The starting design was a nanobody set against a cyclophilin-like domain-containing protein from Collinsella, touching it with all three CDRs and a little framework.

Target sequence: MDTVRITVAMDGCAVAGELNDTLPAHALARLLPLDLTFIGTGIALCAPLPVELPWDDAPIHCGWRDGDINYSVQGRWLAVLCGDEENSGRYGGQCTIGHIEGSLERLGRLTGAHAARIVRASGSAMADEGAQREATA

Starting nanobody: EVQLVESGGGLVQPGGSLRLSCAASGGTFSTDIMGWFRQAPGKEREFVAAIVAIWGLTAYADSVKGRFTISADNSKNTAYLQMNSLKPEDTAVYYCAKFKGNNADDWGQGTLVTVSS

The predicted pose of the binder on its target:
């Protein structure tokens, strides 16, 4: 309804995440499942999307918090941010569309090109009362 | 819209160096994720290196780390691949491309690199 839980799987590593209630986050959710290639740079895993996501007039920002899932509005790519948040203010052109809920350590070590699949997480908690507060692991 | 042209390939002895260029026309790649790929005879095209051009962040295949360096000069609309300590296993046609979706797209015509004594 408002947010969508996801799994990002690459090279035997799978992490949970949650897309937020923004226009580009909803648009991404409607495209799932997606096969993507993530380019791991040490501080960000970046994956070009096959289509542009719509986004509202909300301000584009610089910087990130580690764990953010951001969309580059100019470049049409997703970034999973996994390091160097203290110096991230130099990197702009982003809007935040979600957050990783799993460990960032393995993500930061995935350098090079990695085939990946993003899917909606299982809906086992979908009808559960209190789902907005937390999801069972 | 963007056309990519690779150049700089040639014949080189093992241990030698070459610098490949990828010039873009009809647009810019400064907001793109650009990559180099290679295809040896009878083999599948494989990833070599990538750059997130606007951020200057880079990634490499394990087989080329420490030997190859990708860079971009956004003012010249050109990406480069500096290849050092070349081995016969690096013999291939090298392609530059813009990454899209689950693979790269908008391939150039390629430039042949032959590493042979």
């Amino acid at each position: 309804m408002d947010t969508v839980r996801i799994t990002v799987a690459m090279d035997g590593c799978a992490v949970a995440g949650e897309l937020n209630d923004t226009l580009p986050a909803h648009a991404l959710a409607r495209l799932l499942p997606l096969d993507l290639t993530f380019i791991g740079t040490g501080i960000a895993l970046c994956a070009p999307l096959p289509v542009e996501l719509p986004w509202d007039d909300a301000p584009i920002h610089c910087g990130w918090r580690d764990g953010d899932i951001n969309y580059s509005v100019q470049g049409r790519w997703l970034a999973v941010l996994c390091g160097d948040e203290e110096n991230s203010g130099r990197y702009g052109g982003q809007c935040t569309i979600g957050h990783i809920e799993g460990s960032l350590e393995r993500l930061g070590r995935l350098t090079g090109a990695h085939a990946a699949r993003i899917v909606r997480a299982s809906g086992s908690a979908m009808a559960d009362e209190g789902a907005q507060r937390e999801a069972t692991a | 819209e963007v056309q990519l042209v690779e150049s700089g390939g040639g014949l080189v002895q093992p241990g030698g160096s070459l610098r490949l260029s990828c010039a873009a026309s009809g647009g810019t790649f400064s907001t793109d994720i650009m990559g180099w790929f290679r295809q040896a005879p009878g083999k599948e095209r494989e990833f070599v290196a990538a750059i997130v051009a606007i951020w200057g962040l880079t990634a490499y295949a394990d087989s080329v780390k420490g030997r190859f360096t990708i860079s971009a000069d956004n003012s010249k609309n050109t990406a480069y691949l500096q290849m050092n300590s070349l081995k016969p296993e690096d013999t291939a046609v090298y392609y530059c491309a813009k990454f899209k979706g689950n693979n790269a797209d908008d391939w150039g015509q390629g430039t042949l690199v032959t590493v042979s004594s």

Residues are numbered sequentially along each chain, without an antibody numbering scheme. All structures and binding outcomes here were computed, and none was measured.

The nanobody's W55, in CDR2, lay among the target's C46, W64, W77, A79, Y91 and Q94. Nearby, I33 in CDR1 and V52 in CDR2 also met the target's C46 and W77. CDR3 ran along the strand carrying the target's D35, T37 and I39. Every mutation below was made in the nanobody.

## Round 1: A59E

A59, in CDR2, rested against the target's G112. For the A59E variant, predicted binding strength shrank sharply. The glutamate met the target's T111 instead, and framework residue F47 lost the target's A113. A long, charged side chain probably fitted poorly so close to the target's backbone.

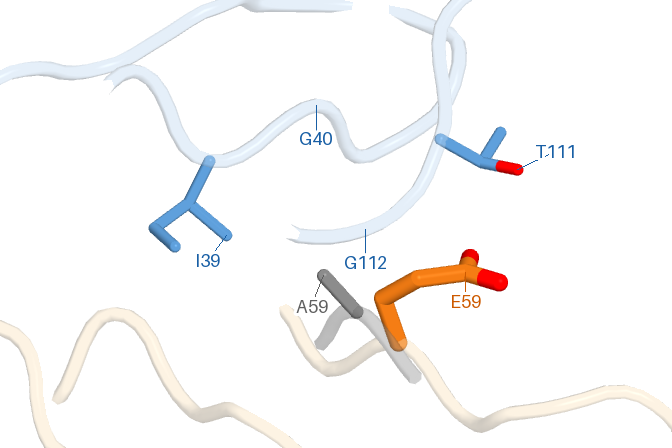
A59E near the target's I39, G40, T111 and G112, with the old side chain gray, the new one orange and target residues blue. Dashes in these pictures mark polar contacts in a single prediction; the text follows the consensus of the predictions, so the two can differ.

## Round 2: I54L

I54, in CDR2, only grazed the target's Q74 and W77. Predicted affinity for the I54L variant went up, making it the running best. Leucine settled against both residues, perhaps because branching farther from the backbone put its methyl groups within better reach.

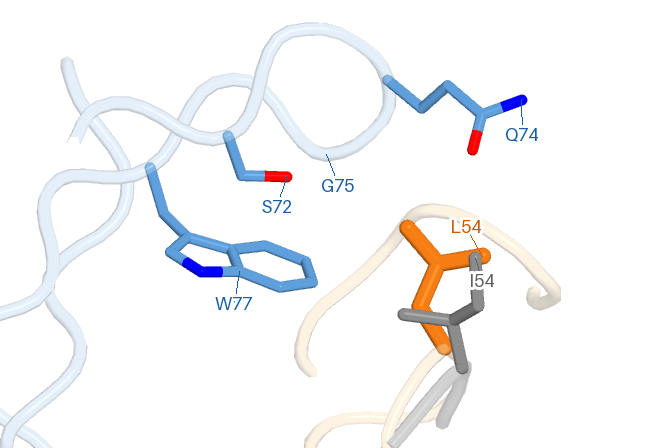
I54L beside the target's S72, Q74, G75 and W77.

## Round 3: T31L and A50W

T31, in CDR1, touched the target's Q74, and A50, in CDR2, touched its I39. With T31L and A50W in place, the target was predicted to be engaged far worse than by the running best. No reliable pose emerged. Tryptophan may have overfilled an alanine-sized space, but neither mutation was tested alone.

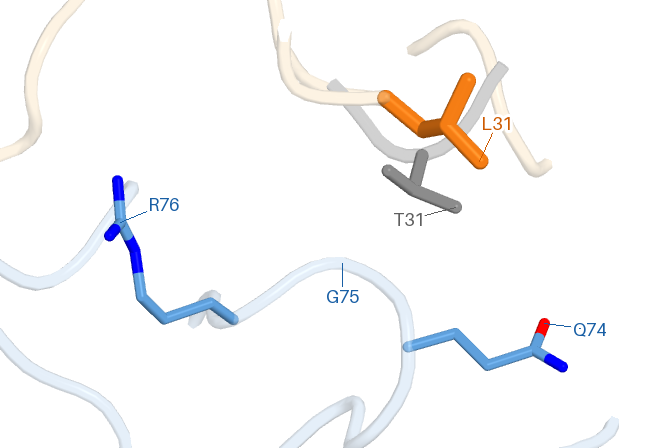
T31L near the target's Q74, G75 and R76.

## Round 4: L54N and A59H

In CDR2, L54 lay against the target's Q74 and W77, and A59 against its G112. The computed verdict on L54N with A59H was strongly destabilizing for binding. The complex could not be placed with confidence. Crowding at position 59 would fit round 1, though the polar asparagine may also have contributed.

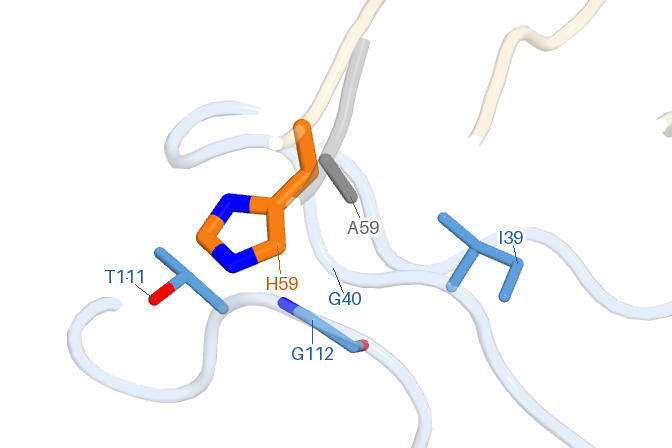
A59H near the target's I39, G40, T111 and G112.

## Round 5: V52G

V52, in CDR2, leaned on the target's C46 and W77. Against V52G, the running best was predicted to be much the better binder. The variant had no dependable pose. Removing the valine probably left a gap in the hydrophobic center and made the loop more flexible.

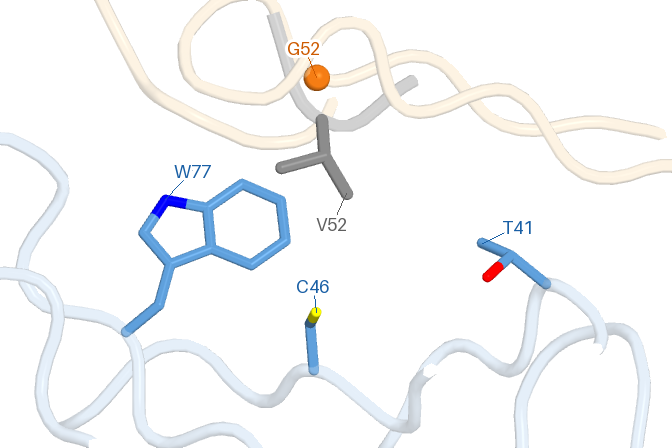
V52G beside the target's T41, C46 and W77.

## Round 6: D32Y and A104V

In the running best, CDR1's D32 formed a salt bridge with the target's R76, while CDR3's A104 had no steady partner. D32Y with A104V left the modelled hold on the target about as it was, and the pair was not kept. Neither new side chain made lasting contact, although T31 gained the target's G75. The salt bridge seemed dispensable, as exposed ion pairs often are.

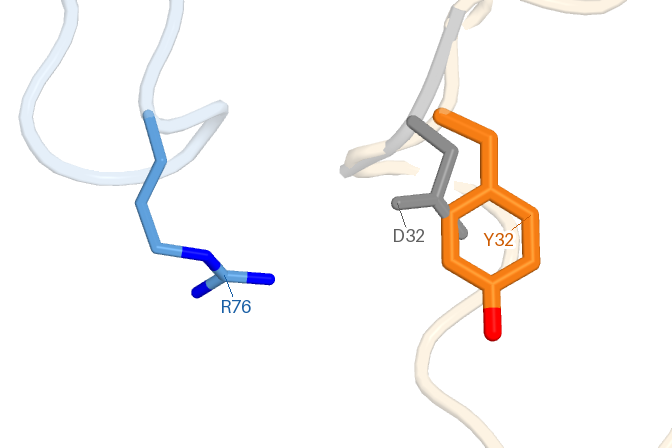
D32Y near the target's R76.

## Round 7: L57I and G101P

CDR2's L57 touched the target's T41 and I43, and CDR3's G101 made backbone hydrogen bonds with its T37 and P48. For the variant with L57I and G101P, predicted binding weakened.

Isoleucine added the target's Y91, while proline lay against its P48, L49 and P50 without those hydrogen bonds. F47, A50 and F99 also lost contacts. Proline has no amide hydrogen and restricts the backbone, which could explain this, though L57I may share the blame.

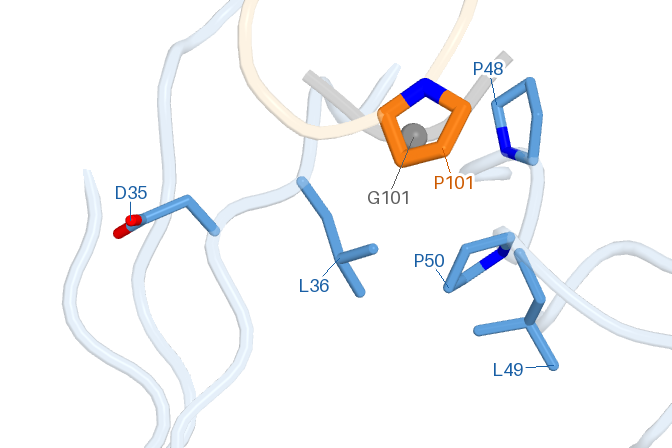
G101P near the target's D35, L36, P48, L49 and P50.

## Round 8: G101M

This round changed only G101, with its backbone bonds to the target's T37 and P48. Predicted affinity for G101M went down. Methionine reached the target's P50, but the bonds disappeared and N102 lost the target's D35 and L36. Glycine probably let CDR3 approach the strand in a way that larger residues could not.

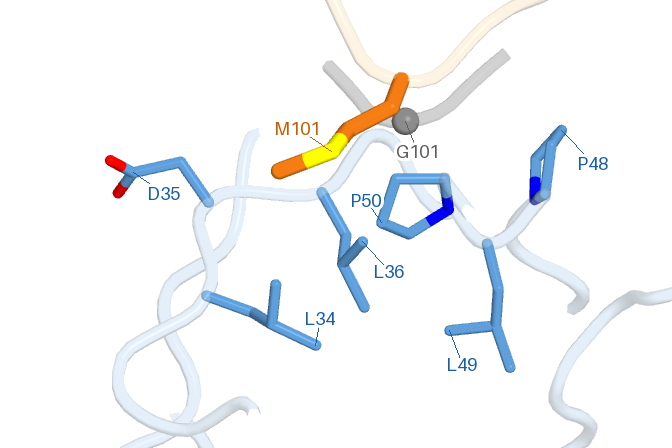
G101M beside the target's L34, D35, L36, P48, L49 and P50.

## Round 9: L57F and F99W

L57 sat against the target's T41 and I43, and CDR3's F99 covered its T37, I39 and P48. With L57F and F99W in place, modelled engagement was far poorer than with the running best. Both rings kept the old partners, and F57 added the target's W64 and Y91, but G101's backbone bonds vanished. Either larger side chain could have shifted the nanobody.

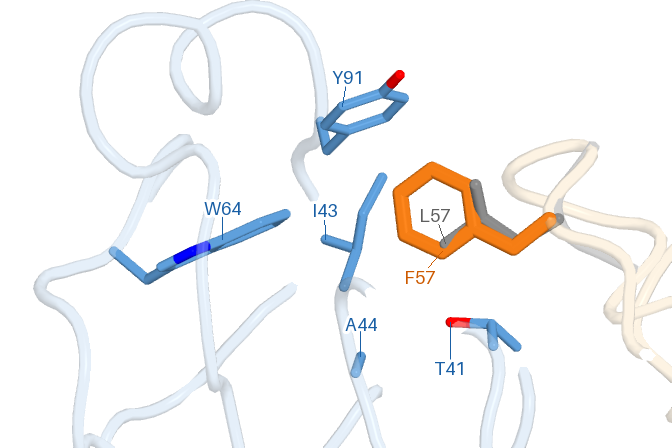
L57F among the target's T41, I43, A44, W64 and Y91.

## Round 10: L57Y

Here L57, next to the target's T41 and I43, was the only residue replaced. L57Y was predicted to destabilize binding severely. Tyrosine added the target's W64 and Y91 and hydrogen-bonded to its D84, yet G101 again lost its backbone bonds. An aromatic ring here may have gained local contacts at the expense of the overall fit.

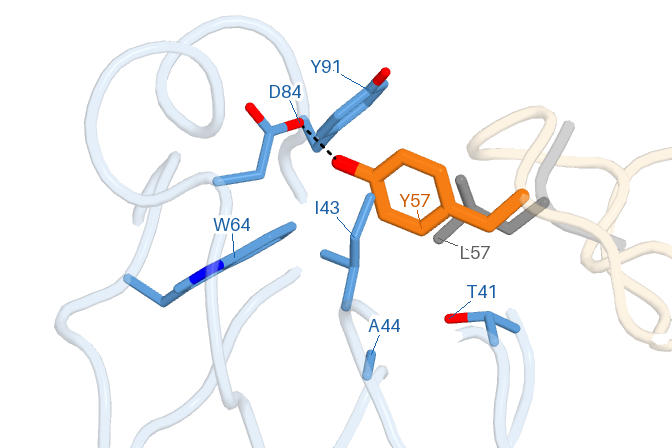
L57Y among the target's T41, I43, A44, W64, D84 and Y91.

## Round 11: T31Y and D105Y

T31 touched the target's Q74, while CDR3's D105 had no steady contact. With T31Y and D105Y, the running best was outperformed in the predictions, and both mutations were carried forward.

Y31 hydrogen-bonded to the target's Q74 and, through its backbone, to W77. Y105 just brushed the target's T37. W55 gained a hydrogen bond to the backbone of the target's G92. G101 lost its backbone bonds, but N103 now touched the target's L36 and bonded to the backbone of T37, which may have compensated. Neither tyrosine can be credited separately.

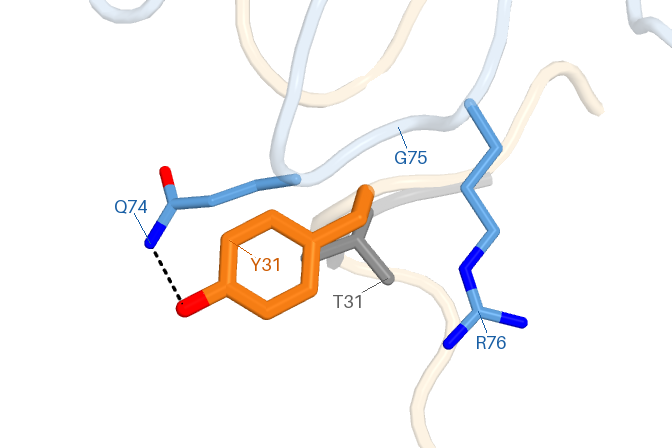
T31Y near the target's Q74, G75 and R76.

## Round 12: L57Q

L57 now touched the target's Y91 as well as T41 and I43. L57Q left the predicted hold looser than that of the running best. Glutamine hydrogen-bonded to T41 and Y91, but W55 lost the target's A79 and its bond to G92, while gaining L81. The new bonds apparently did not repay the loss of leucine's nonpolar fit.

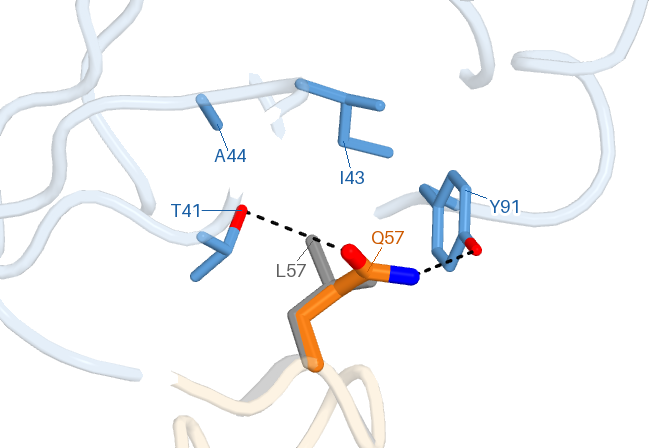
L57Q beside the target's T41, I43, A44 and Y91.

## Round 13: L54A and N102G

By now L54 only skimmed the target's S72 and Q74, and CDR3's N102 rested on its P50. For L54A with N102G, predicted binding strength persisted at about the same level, so the running best stayed. Alanine made no steady contact, glycine made only faint ones, and N103 lost the target's L36. Both side chains seemed peripheral in this design.

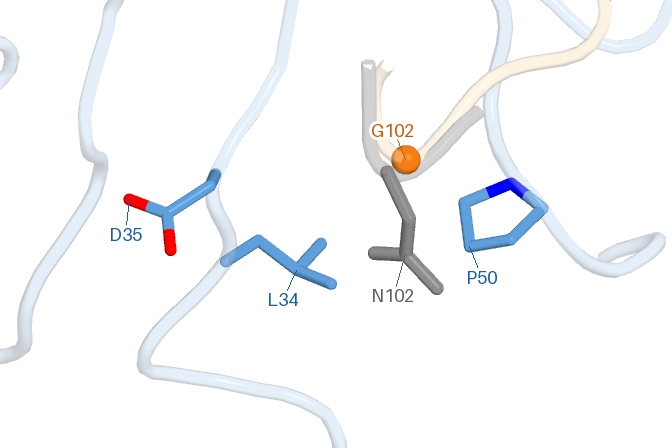
N102G near the target's L34, D35 and P50.

## Round 14: I33F and L57V

I33 sat among the target's I39, C46, P48 and W77, and L57 against its T41, I43 and Y91. Predicted affinity fell for I33F with L57V. Phenylalanine added the target's A47, while valine no longer reached I43. W55 lost the target's A79 and G92, and F99 lost P48. Crowding at 33, a gap at 57, or both could have been responsible.

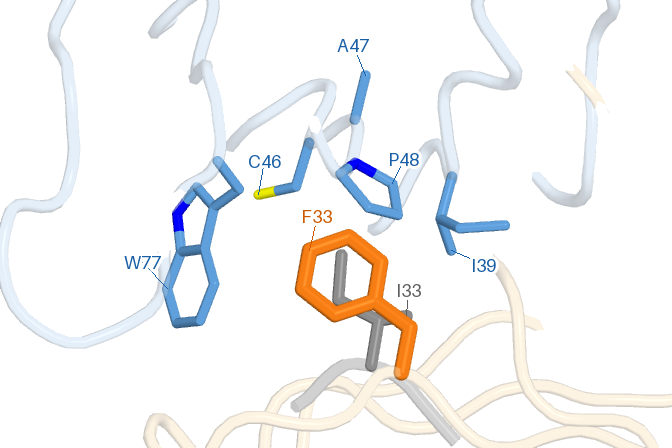
I33F among the target's I39, C46, A47, P48 and W77.

## Round 15: L57Q and K100R

L57 met the target's T41, I43 and Y91, while CDR3's K100 lightly touched its P48. With L57Q and K100R in place, the target was predicted to be engaged less well than by the running best. Arginine remained just as marginal, glutamine bonded to Y91, and W55 changed partners as in round 12. The glutamine alone could plausibly account for the decline.

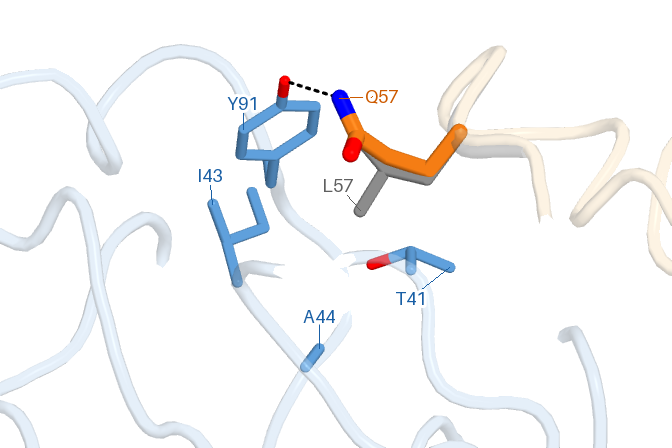
L57Q, from the double mutant, beside the target's T41, I43, A44 and Y91.

## Round 16: Y31T and A53I

Y31 hydrogen-bonded to the target's Q74 and W77, while CDR2's A53 had no steady partner. Y31T with A53I was computed to stabilize binding, and this variant became the running best.

The restored threonine touched the target's Q74 and G75 and kept the backbone bond to W77. I53 made no steady contact, and W55 lost its bond to the target's G92. The contacts do not explain the gain. Isoleucine might have supported CDR2's shape, but its effect was not isolated.

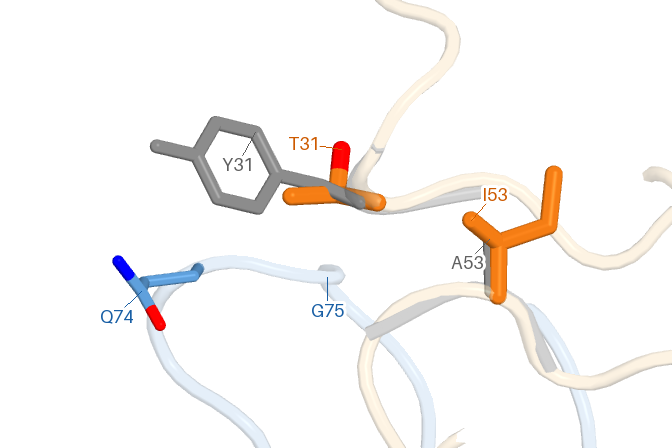
Y31T and A53I, with the target's Q74 and G75.

## Round 17: I33Y and Y105N

I33 nestled among the target's I39, C46, P48 and W77, and Y105 lightly touched its T37. The running best was predicted to bind far better than the variant with I33Y and Y105N.

Y33 hydrogen-bonded to the backbone of I39 and C46 but lost W77, as did T31's backbone. N105 had no steady partner. A ring at 33 may again have been too bulky, though losing Y105 could also have mattered.

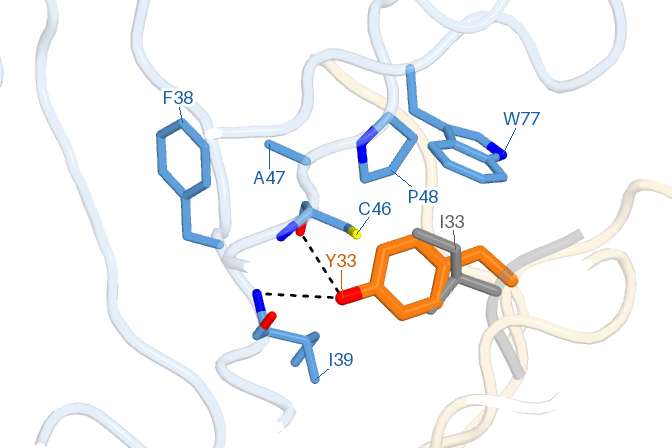
I33Y among the target's F38, I39, C46, A47, P48 and W77.

## Round 18: I33W and W55Q

I33 and W55 both touched the target's C46 and W77, with W55 also reaching W64, A79, Y91 and Q94. I33W with W55Q left the predicted hold far looser, and no trustworthy pose remained. Enlarging one central residue while removing the other's broad ring probably disrupted the core, though their effects cannot be separated.

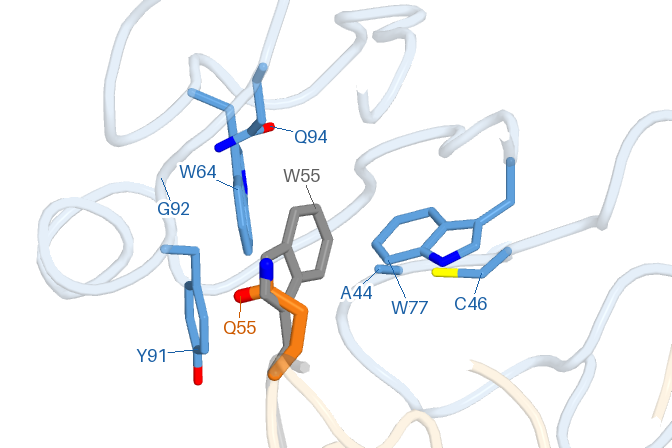
W55Q, with the variant laid onto the earlier design's pose, among the target's A44, C46, W64, W77, Y91, G92 and Q94.

## The final design and what this target wants

The best design came from round 16 and differed from the start by A53I, I54L and D105Y. It had a confidently modelled interface and was predicted to bind far better than the starting nanobody.

Final nanobody: EVQLVESGGGLVQPGGSLRLSCAASGGTFSTDIMGWFRQAPGKEREFVAAIVILWGLTAYADSVKGRFTISADNSKNTAYLQMNSLKPEDTAVYYCAKFKGNNAYDWGQGTLVTVSS

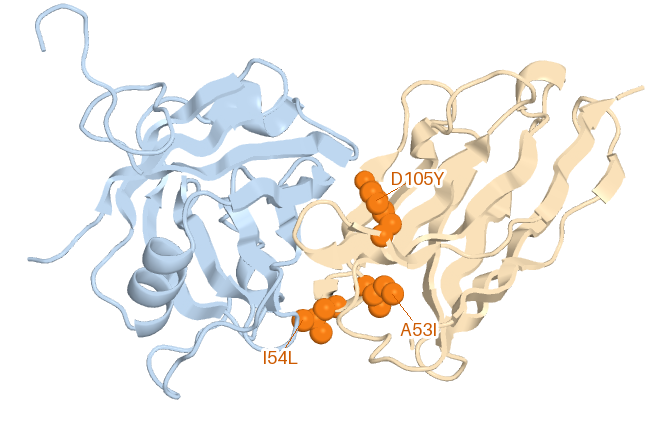
The final complex, with the target pale blue, the nanobody pale orange and side chains that differ from the start as orange spheres.

The predictions favor a closely fitted hydrophobic core on the nanobody. Medium aliphatic residues, I33 and V52, cover the target's C46 and W77, the broad ring of W55 lies among its aromatics, and F99 covers its T37, I39 and P48. Leucine at 57 fared better than any replacement, while small residues at 50 and 59 appear to suit the close approach to the target's I39 and G112.

Around that core, they favor T31 with its backbone bond to the target's W77, and a glycine at 101 in a CDR3 that hydrogen-bonds to the target's T37, finally through N103. Positions 32, 54, 102 and 104 looked more forgiving, although leucine at 54 gave an early predicted gain.

The predictions argue against emptying position 52, putting an aromatic or polar residue at 57, or enlarging 59 or 101. Rings at 33 and tryptophan at 50 or 99 also fared poorly, though only alongside other mutations. Extra contacts at the mutated position often came with losses elsewhere, so the modelled fit of the whole interface was the better guide.